Researcher: The target is an EfeO-type cupredoxin-like domain-containing protein from Alphaproteobacteria; the sequence may be one domain of it.

Target sequence: MSRLPRSPVRAIPLLLVAAASASAPARADDMPVIKVEMRDGVIIPTVIEVPANTRFKLEISNTGQTPVEFESTELRREKALAAGSTSAIVFRTLDAGTYQVFDDFHPEAKATLVAK

Starting binder: NPMLQLLVALFRKYERRYLKDKKALEELLEELEDISRDNPPDEIVEEFIERFREFLRDSKDHKEFFRRMSEYFDEVIERERRNQ

Co-folded model of the target and the binder:
Amino acid sequence: MSRLPRSPVRAIPLLLVAAASASAPARADDMPVIKVEMRDGVIIPTVIEVPANTRFKLEISNTGQTPVEFESTELRREKALAAGSTSAIVFRTLDAGTYQVFDDFHPEAKATLVAK
Amino acid sequence: NPMLQLLVALFRKYERRYLKDKKALEELLEELEDISRDNPPDEIVEEFIERFREFLRDSKDHKEFFRRMSEYFDEVIERERRNQ
């Protein structure tokens, strides 16, 4: 008797293990912090300068009244934020270059992250 | 409720994605778990994840899953409006 290959049981255990790893202590005492504001279809600044080839933290704040999602396929990052919340993404390193980012809940809202 | 707004927005995003990529439901569950981990405990988030898993397990197909989830959203939105 064949069942669907995507039983619910298979997915849940792996996610739980990965979640435990996400709580590793931050080594952020001297790490550069780059702040990004997202609000209701606006990303500020529209050119986000970050250091290349070193560790940094991107601190993203939703200062608007609607949900936002920082997203970049090139960076392989996405982070959804409720209105009024702040989240962070730590990059262990990032090669020099330009990377497109956008708000997936407001796709016309775009910015460029520049590592140099 | 800002968290409910986010959960509804995420669900609608992945509902549209499901039309193009059948893995969208697994990806949504992963993102819901991330939100639960990255934020203080929230009863609405916990309830949403519990219902998501329940309906995913118990629905005969994805059309029924999306119908049940949409009905659940309508109930939660109405409940939260009454409580504000």

Every structure and binding outcome discussed here is computed, not measured.

Researcher: How does the p.Lys13Gln + p.Glu30Gln + p.Arg37Ala mutant stack up against the starting design on binding?

Modeller: Far behind it, by prediction, so the starting design remains the current lead. Lys13 sits on the binder's first helix, where it forms salt bridges with the target's Glu69, Glu71, Glu78 and Asp104 and packs against Asp104 and Phe105. Gln13 keeps only hydrogen bonds to Glu69 and Asp104 and the packing on Phe105. The likely reason is charge: a neutral side chain cannot pair with this acidic cluster as lysine does. The binder also shifts, and its Pro2 loses target Ala83. Residues 30 and 37, on helix 2, have no steady target contact before or after.

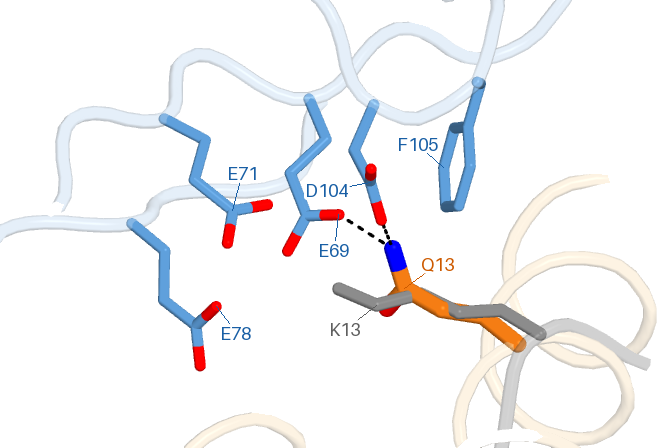
Close-up of p.Lys13Gln near target Glu69, Glu71, Glu78, Asp104 and Phe105, with the old side chain gray, the new one orange and the target's residues blue. Each close-up shows one of several predicted models, with close polar atoms joined by dashes; a bond that most other predictions lack is treated as absent in the text.

Researcher: Determine whether binding rises after p.Leu6Glu + p.Glu30Gln + p.Glu31Arg.

Modeller: No, it is predicted to fall sharply, and the lead is unchanged. On helix 1, the binder's Leu6 packs against target Pro67, Ala80, Leu81 and Ala82. Glutamate puts a charge into that nonpolar patch, which probably hurts. On helix 2, Glu31 lies close to target Glu69 and Glu78, like charge facing like, so arginine looks reasonable on paper. Yet the mutant has no reliable predicted pose, so its new contacts cannot be read, nor the three edits separated.

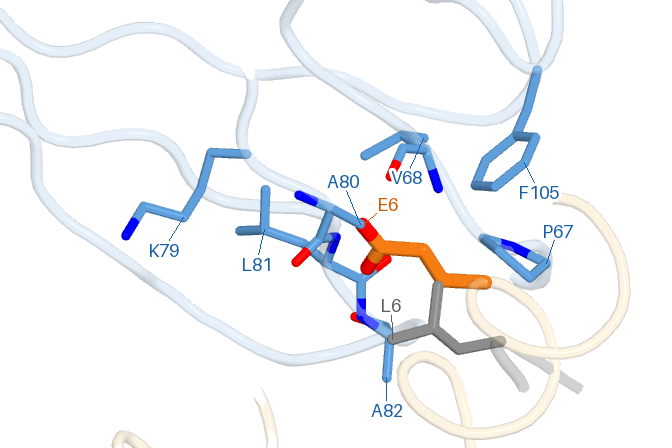
Close-up of p.Leu6Glu, laid onto the earlier design's pose, with target Pro67, Val68, Lys79, Ala80, Leu81, Ala82 and Phe105.

Researcher: Evaluate how p.Leu10Ile + p.Lys13Ser + p.Tyr14Glu affects this binder compared with the current lead.

Modeller: It probably underperforms the lead by a wide margin, and nothing is carried forward. All three edits are on helix 1. Leu10 packs on target Ala80 and Phe105, Lys13 pairs with the acidic cluster, and Tyr14 hydrogen-bonds to target Glu78. Serine removes the positive charge at 13 while glutamate adds a negative one at 14, a poor match for acidic surroundings and a plausible cause of the drop. The model gives no dependable placement for this mutant, so the share owed to isoleucine stays unknown.

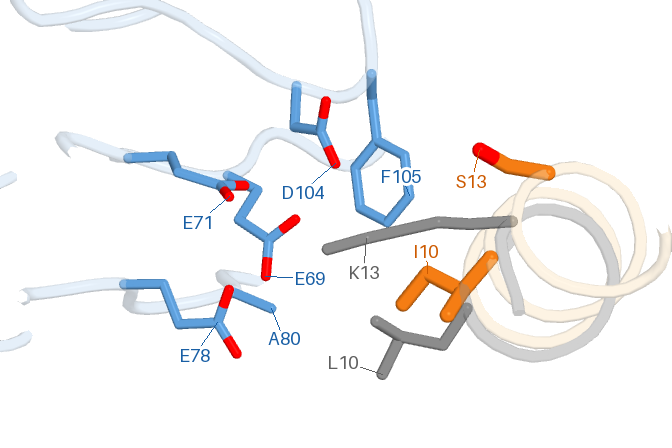
Close-up of p.Lys13Ser and p.Leu10Ile, laid onto the earlier design's pose, with target Glu69, Glu71, Glu78, Ala80, Asp104 and Phe105.

Researcher: Pick the right word for the p.Leu10Val + p.Lys23Leu + p.Glu31Arg mutant's binding: stronger or weaker?

Modeller: Weaker, and by a large predicted margin; the starting design still leads. Valine at 10 stays nonpolar but is smaller than leucine, so it may fill the space beside target Ala80 and Phe105 less well. Lys23, in a binder loop, has no steady target contact to lose. Arg31 again replaces the glutamate near target Glu69 and Glu78, and again the predicted pose is too uncertain to show whether the opposite charge is used.

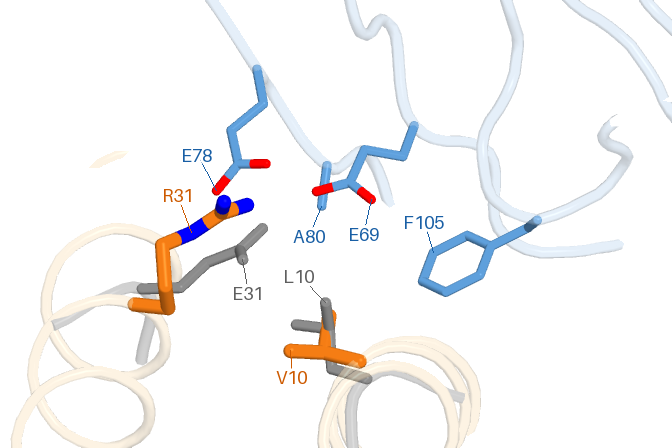
Close-up of p.Glu31Arg and p.Leu10Val, laid onto the earlier design's pose, with target Glu69, Glu78, Ala80 and Phe105.

Researcher: Would the p.Leu10Tyr + p.Tyr14Arg + p.Asp38Trp mutant bind the target less well than the current lead?

Modeller: Yes, far less well, according to the prediction, so the lead stands. Tyr10 is larger and more polar than the leucine that packs on target Ala80 and Phe105. Arg14 replaces a tyrosine that hydrogen-bonds to target Glu78. On helix 2, Trp38 replaces an aspartate that forms a salt bridge with target Lys79, and an uncharged ring cannot restore that pairing. That loss may contribute, but without a trustworthy pose the blame cannot be divided.

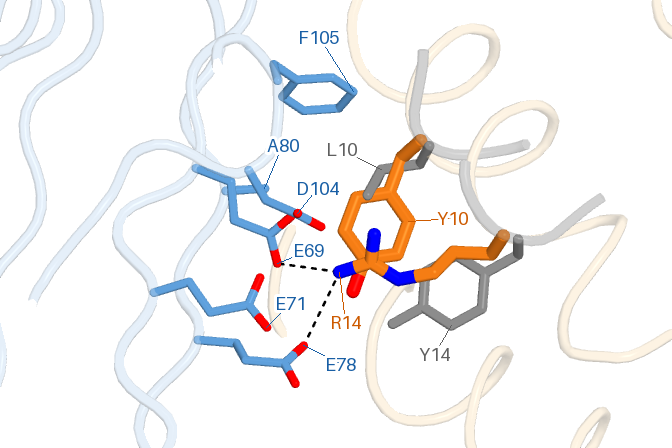
Close-up of p.Leu10Tyr and p.Tyr14Arg with target Glu69, Glu71, Glu78, Ala80, Asp104 and Phe105.

Researcher: How does the p.Glu30Arg + p.Glu31Lys + p.Leu56Thr mutant stack up against the current lead?

Modeller: Behind it, by a plain predicted margin, and the lead is kept. Lys31 removes the like charge near target Glu69 and Glu78 but finds no steady contact of its own. Arg30 touches nothing steadily either, and Thr56, on helix 3, gives up a marginal contact with target Pro8. The binder shifts, and two unedited residues lose partners: Leu10 no longer packs on target Ala80, and Asp38 loses its salt bridge with target Lys79. Those losses fit the weaker prediction, though which edit causes the shift is unclear.

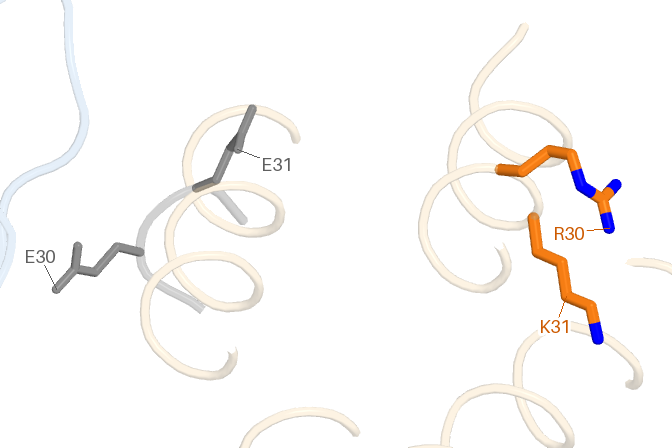
Close-up of p.Glu31Lys and p.Glu30Arg, with the old binder laid onto the new pose and no target residue close enough to be drawn.

Researcher: Determine whether binding rises after p.Gln5Trp + p.Glu31Met + p.Leu56Ile.

Modeller: Yes, it is predicted to rise plainly, and this mutant becomes the current lead with all three edits. On helix 1, Gln5 packs on target Pro67; Trp5 reaches both Thr66 and Pro67. On helix 2, Met31 replaces the like-charged glutamate with packing on target Glu78 and Ala80. A neutral, nonpolar side chain probably suits that spot better than a negative one. Ile56 has no steady target contact, while the unedited Met3 gains packing on target Ala82. The gain belongs to the set, not to any one edit.

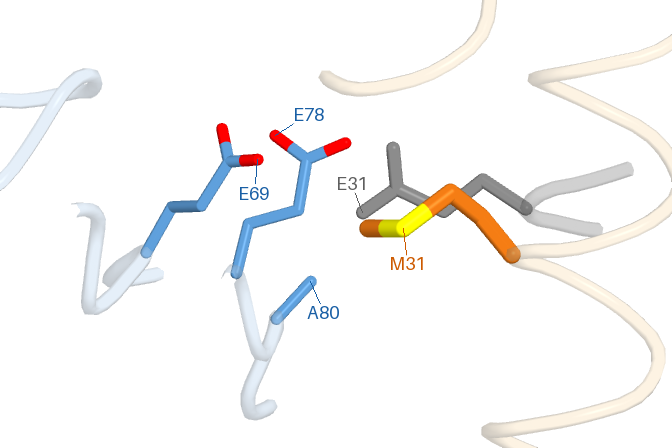
Close-up of p.Glu31Met with target Glu69, Glu78 and Ala80.

Researcher: Evaluate how p.Lys22Pro + p.Glu27Lys + p.Arg57Gln affects this binder compared with the current lead.

Modeller: It probably outperforms the lead, plainly, so Pro22, Lys27 and Gln57 join the edits carried forward. None of the three positions, in a loop, helix 2 and helix 3 respectively, has a steady target contact before or after. The visible change is elsewhere: the binder's unedited Arg17, on helix 1, gains a salt bridge with target Asp104. Opposite charges make that a sensible contributor, but the contacts do not show how the edits bring it about.

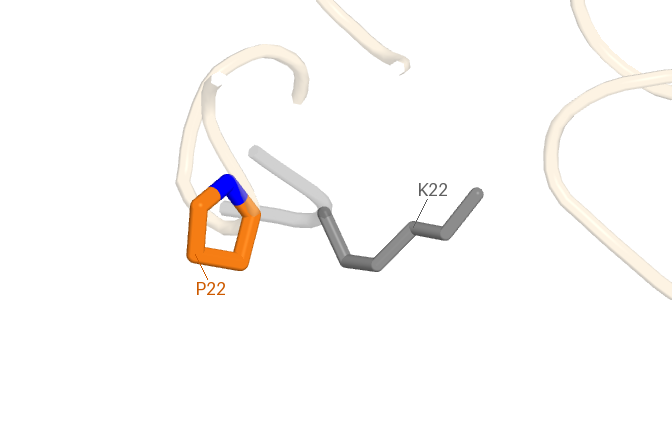
Close-up of p.Lys22Pro, with no target residue close enough to be drawn.

Researcher: Pick the right word for the p.Met3Ile + p.Leu6Phe + p.Asp34Ser mutant's binding: stronger or weaker?

Modeller: Weaker, with a large predicted drop, so the lead does not change. Phe6 still packs on target Pro67, Ala80, Leu81 and Ala82, so a contact list alone does not condemn it. Ile3 loses a slight touch on target Ala82. On helix 2, Asp34 packs on and forms a salt bridge with target Lys79, whereas Ser34 offers only a hydrogen bond; losing that charge pairing may matter. The pose moves too: Ala9 loses target Pro67 and Phe105, and Lys13 loses its bridge to Glu71. New polar contacts from Tyr14 to Glu69 and Arg17 to Glu71 do not make up for this.

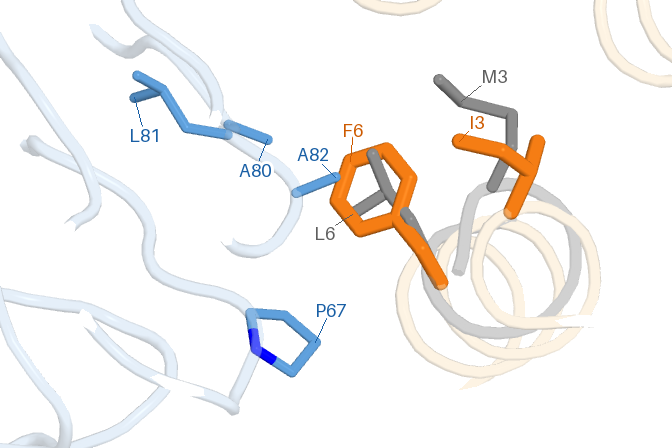
Close-up of p.Leu6Phe and p.Met3Ile, with the old binder laid onto the new pose, beside target Pro67, Ala80, Leu81 and Ala82.

Researcher: Would the p.Pro2Ser + p.Leu6Asn + p.Arg17Asn mutant bind the target less well than the current lead?

Modeller: Yes, much less well, as modelled, and the lead is retained. All three edits lie on helix 1. Pro2 only grazes target Ala82 and Ala83, but Leu6 covers the nonpolar patch and Arg17 bridges to target Asp104. Asparagine is polar where Leu6 needs to pack and uncharged where Arg17 pairs, so both changes plausibly hurt. The model finds no pose worth reading for replacement contacts.

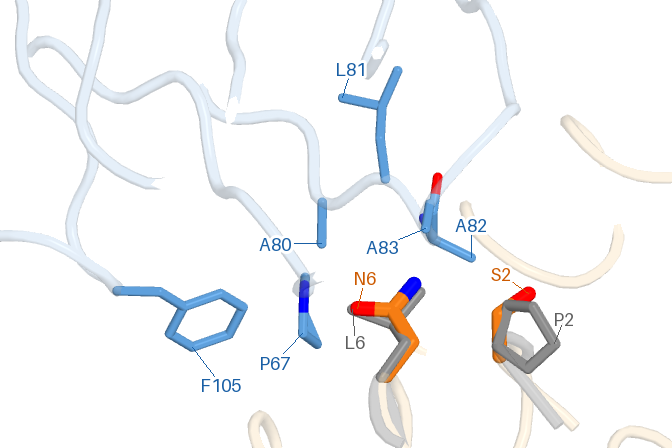
Close-up of p.Leu6Asn and p.Pro2Ser, laid onto the earlier design's pose, with target Pro67, Ala80, Leu81, Ala82, Ala83 and Phe105.

Researcher: How does the p.Trp5Pro + p.Ile35Val + p.Asp61Thr mutant stack up against the current lead?

Modeller: Ahead of it, by a plain predicted margin; Pro5, Val35 and Thr61 enter the lead. Pro5 keeps the packing on target Pro67 but gives up Thr66, so a wider contact at position 5 is evidently not essential. Val35, on helix 2, grazes target Ala80 just as isoleucine did, and Thr61 sits in a loop away from steady contact. Lys13 gains a salt bridge with target Glu78, which may help, though the contacts do not reveal which edit is responsible.

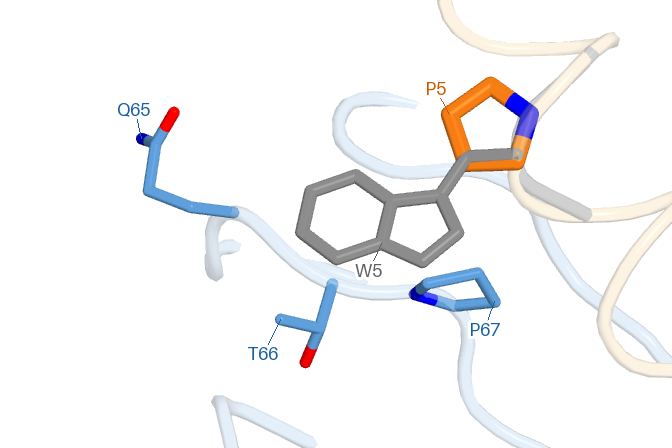
Close-up of p.Trp5Pro with target Gln65, Thr66 and Pro67.

Researcher: Determine whether binding rises after p.Pro2Ile + p.Ala9Trp + p.Val35Ile.

Modeller: No, it is predicted to fall steeply, and the lead holds. Ala9, on helix 1, packs on target Pro67 and Phe105. Trp9 reaches Glu69, Asp104 and Phe105 but leaves Pro67. Its bulk probably disturbs the neighbours: Leu10 and Lys13 both lose their packing on Phe105, and Arg17 loses its bridge to Asp104. Ile2 packs on target Ala83, and Ile35 restores the earlier residue with the same faint touch on Ala80, so neither shows an obvious fault.

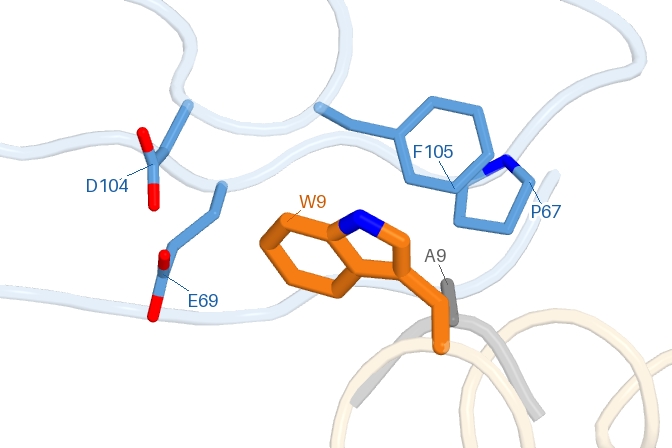
Close-up of p.Ala9Trp with target Pro67, Glu69, Asp104 and Phe105.

Researcher: Evaluate how p.Met3Val + p.Lys13His + p.Asp38Glu affects this binder compared with the current lead.

Modeller: It probably underperforms the lead by a wide margin, so no edit is kept. His13 retains packing on target Phe105 and a hydrogen bond to Asp104, but all of lysine's salt bridges to the acidic cluster disappear, a likely cost. Glu38 keeps the bridge to target Lys79 and adds packing there plus a hydrogen bond to Ser87, so its own contacts look sound. Val3 barely changes anything. Elsewhere, Arg17 loses target Asp104 and Asp34 loses its bridge to Lys79.

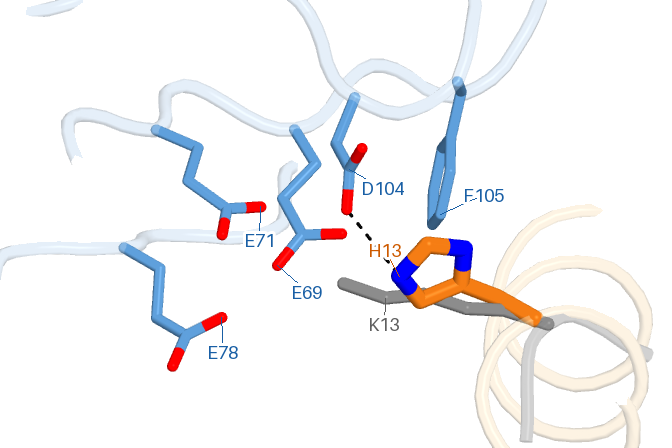
Close-up of p.Lys13His with target Glu69, Glu71, Glu78, Asp104 and Phe105.

Researcher: Pick the right word for the p.Pro5Gln + p.Pro22Lys + p.Asp42Gly mutant's binding: stronger or weaker?

Modeller: Weaker, by a plain predicted margin, and the lead keeps both prolines. Gln5 and Lys22 restore the starting residues. Gln5 still packs on target Pro67, while positions 22 and 42, both in loops, have no steady target contact either way. The pose shifts, and Pro2 and Asp34 even gain packing on target Ala83 and Lys79. The contacts therefore do not explain the decline.

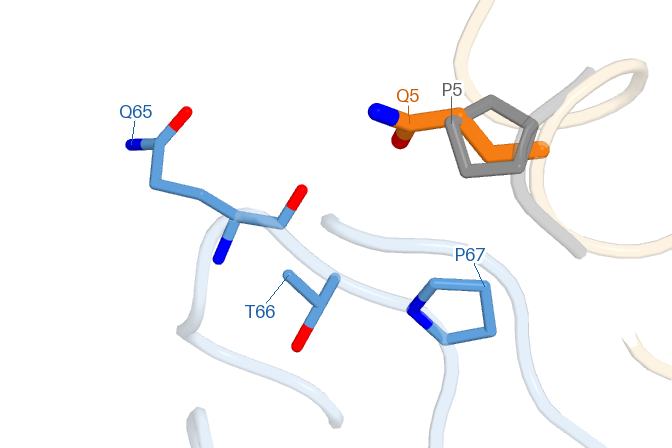
Close-up of p.Pro5Gln, with the old binder laid onto the new pose, beside target Gln65, Thr66 and Pro67.

Researcher: Would the p.Pro2Tyr + p.Ala9Asn + p.Met31His mutant bind the target less well than the current lead?

Modeller: Yes, plainly less well, by prediction, and the lead is untouched. His31 packs on target Glu78 as methionine does and adds hydrogen bonds to Glu69 and Glu78, yet the mutant as a whole does not benefit. Asn9 keeps alanine's contacts with Pro67 and Phe105 but brings a polar group to a nonpolar contact, a possible penalty. Tyr2 packs on target Ala82. Leu6 gains Phe105 while Lys13 loses its packing there, so the contact changes are mixed.

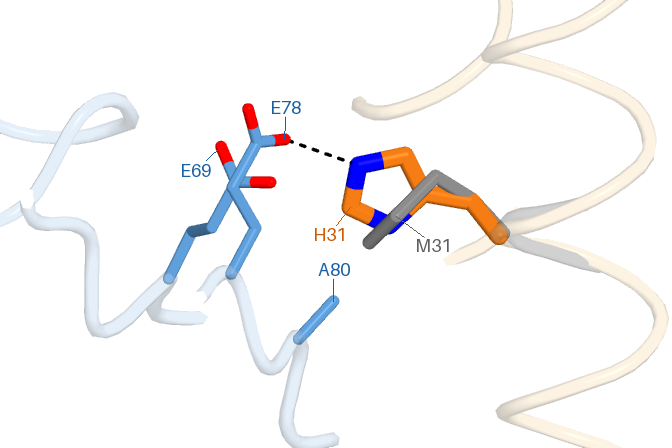
Close-up of p.Met31His with target Glu69, Glu78 and Ala80.

Researcher: How does the p.Ala9Glu + p.Arg17Leu + p.Asp38Ile mutant stack up against the current lead?

Modeller: Far behind it, by prediction, so the lead stays as it is. Glu9 places a charge where alanine packs on target Pro67 and Phe105. Leu17 cannot form Arg17's salt bridge with target Asp104, and Ile38 cannot form Asp38's with target Lys79. Losing both charge pairings is a reasonable explanation, but the pose is too unsure to weigh the edits separately.

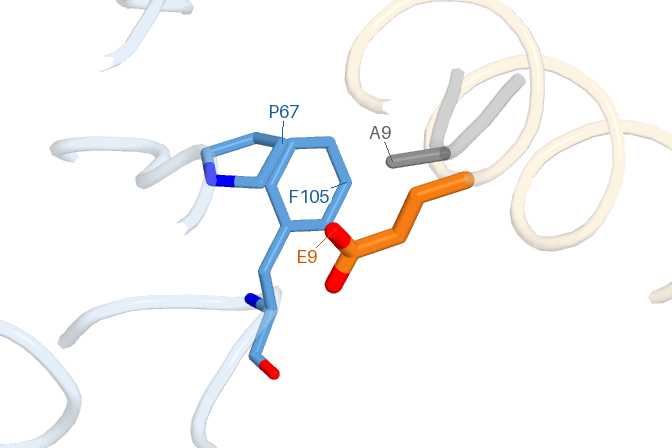
Close-up of p.Ala9Glu, laid onto the earlier design's pose, with target Pro67 and Phe105.

Researcher: Which design is the overall best, and what does it carry?

Modeller: It is the mutant that brought in Pro5, Val35 and Thr61, built on the earlier gains. Relative to the start it carries p.Gln5Pro + p.Lys22Pro + p.Glu27Lys + p.Glu31Met + p.Ile35Val + p.Leu56Ile + p.Arg57Gln + p.Asp61Thr. It is predicted to bind far better than the starting design, with a confident modelled interface.

Final design: NPMLPLLVALFRKYERRYLKDPKALEKLLEMLEDVSRDNPPDEIVEEFIERFREFIQDSKTHKEFFRRMSEYFDEVIERERRNQ

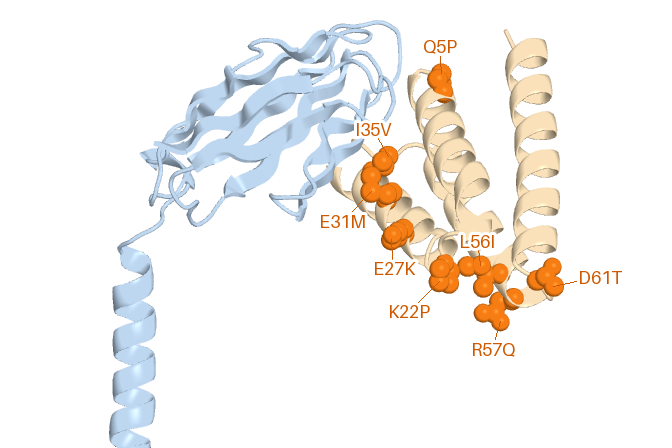
The whole final complex, with the target pale blue, the binder pale orange and the side chains that differ from the start shown as orange spheres.

Researcher: What does this target want from a binder?

Modeller: The predictions favor a first helix that combines nonpolar packing with positive charge. Leu6 and Leu10 cover target Pro67, Ala80, Leu81, Ala82 and Phe105; no replacement tried at either position helps, including other nonpolar ones. Ala9 fits between Pro67 and Phe105, and larger or more polar side chains there all appear in weaker mutants. Lys13 faces Glu69, Glu71, Glu78 and Asp104, and every mutant lacking its full charge falls far behind. Arg17 adds a bridge to Asp104.

On the second helix, Asp34 and Asp38 should stay acidic to pair with target Lys79. Position 31 favors methionine over the original glutamate; positive residues and histidine there appear only in weaker mutants. Proline at 5 is favored as part of a set, as are several edits away from the interface, for reasons the contacts leave open.

What to avoid is charge in the nonpolar patch, loss of positive charge beside the acidic cluster, and loss of negative charge beside Lys79. Since edits came in groups, these are preferences to test one at a time, not proven rules.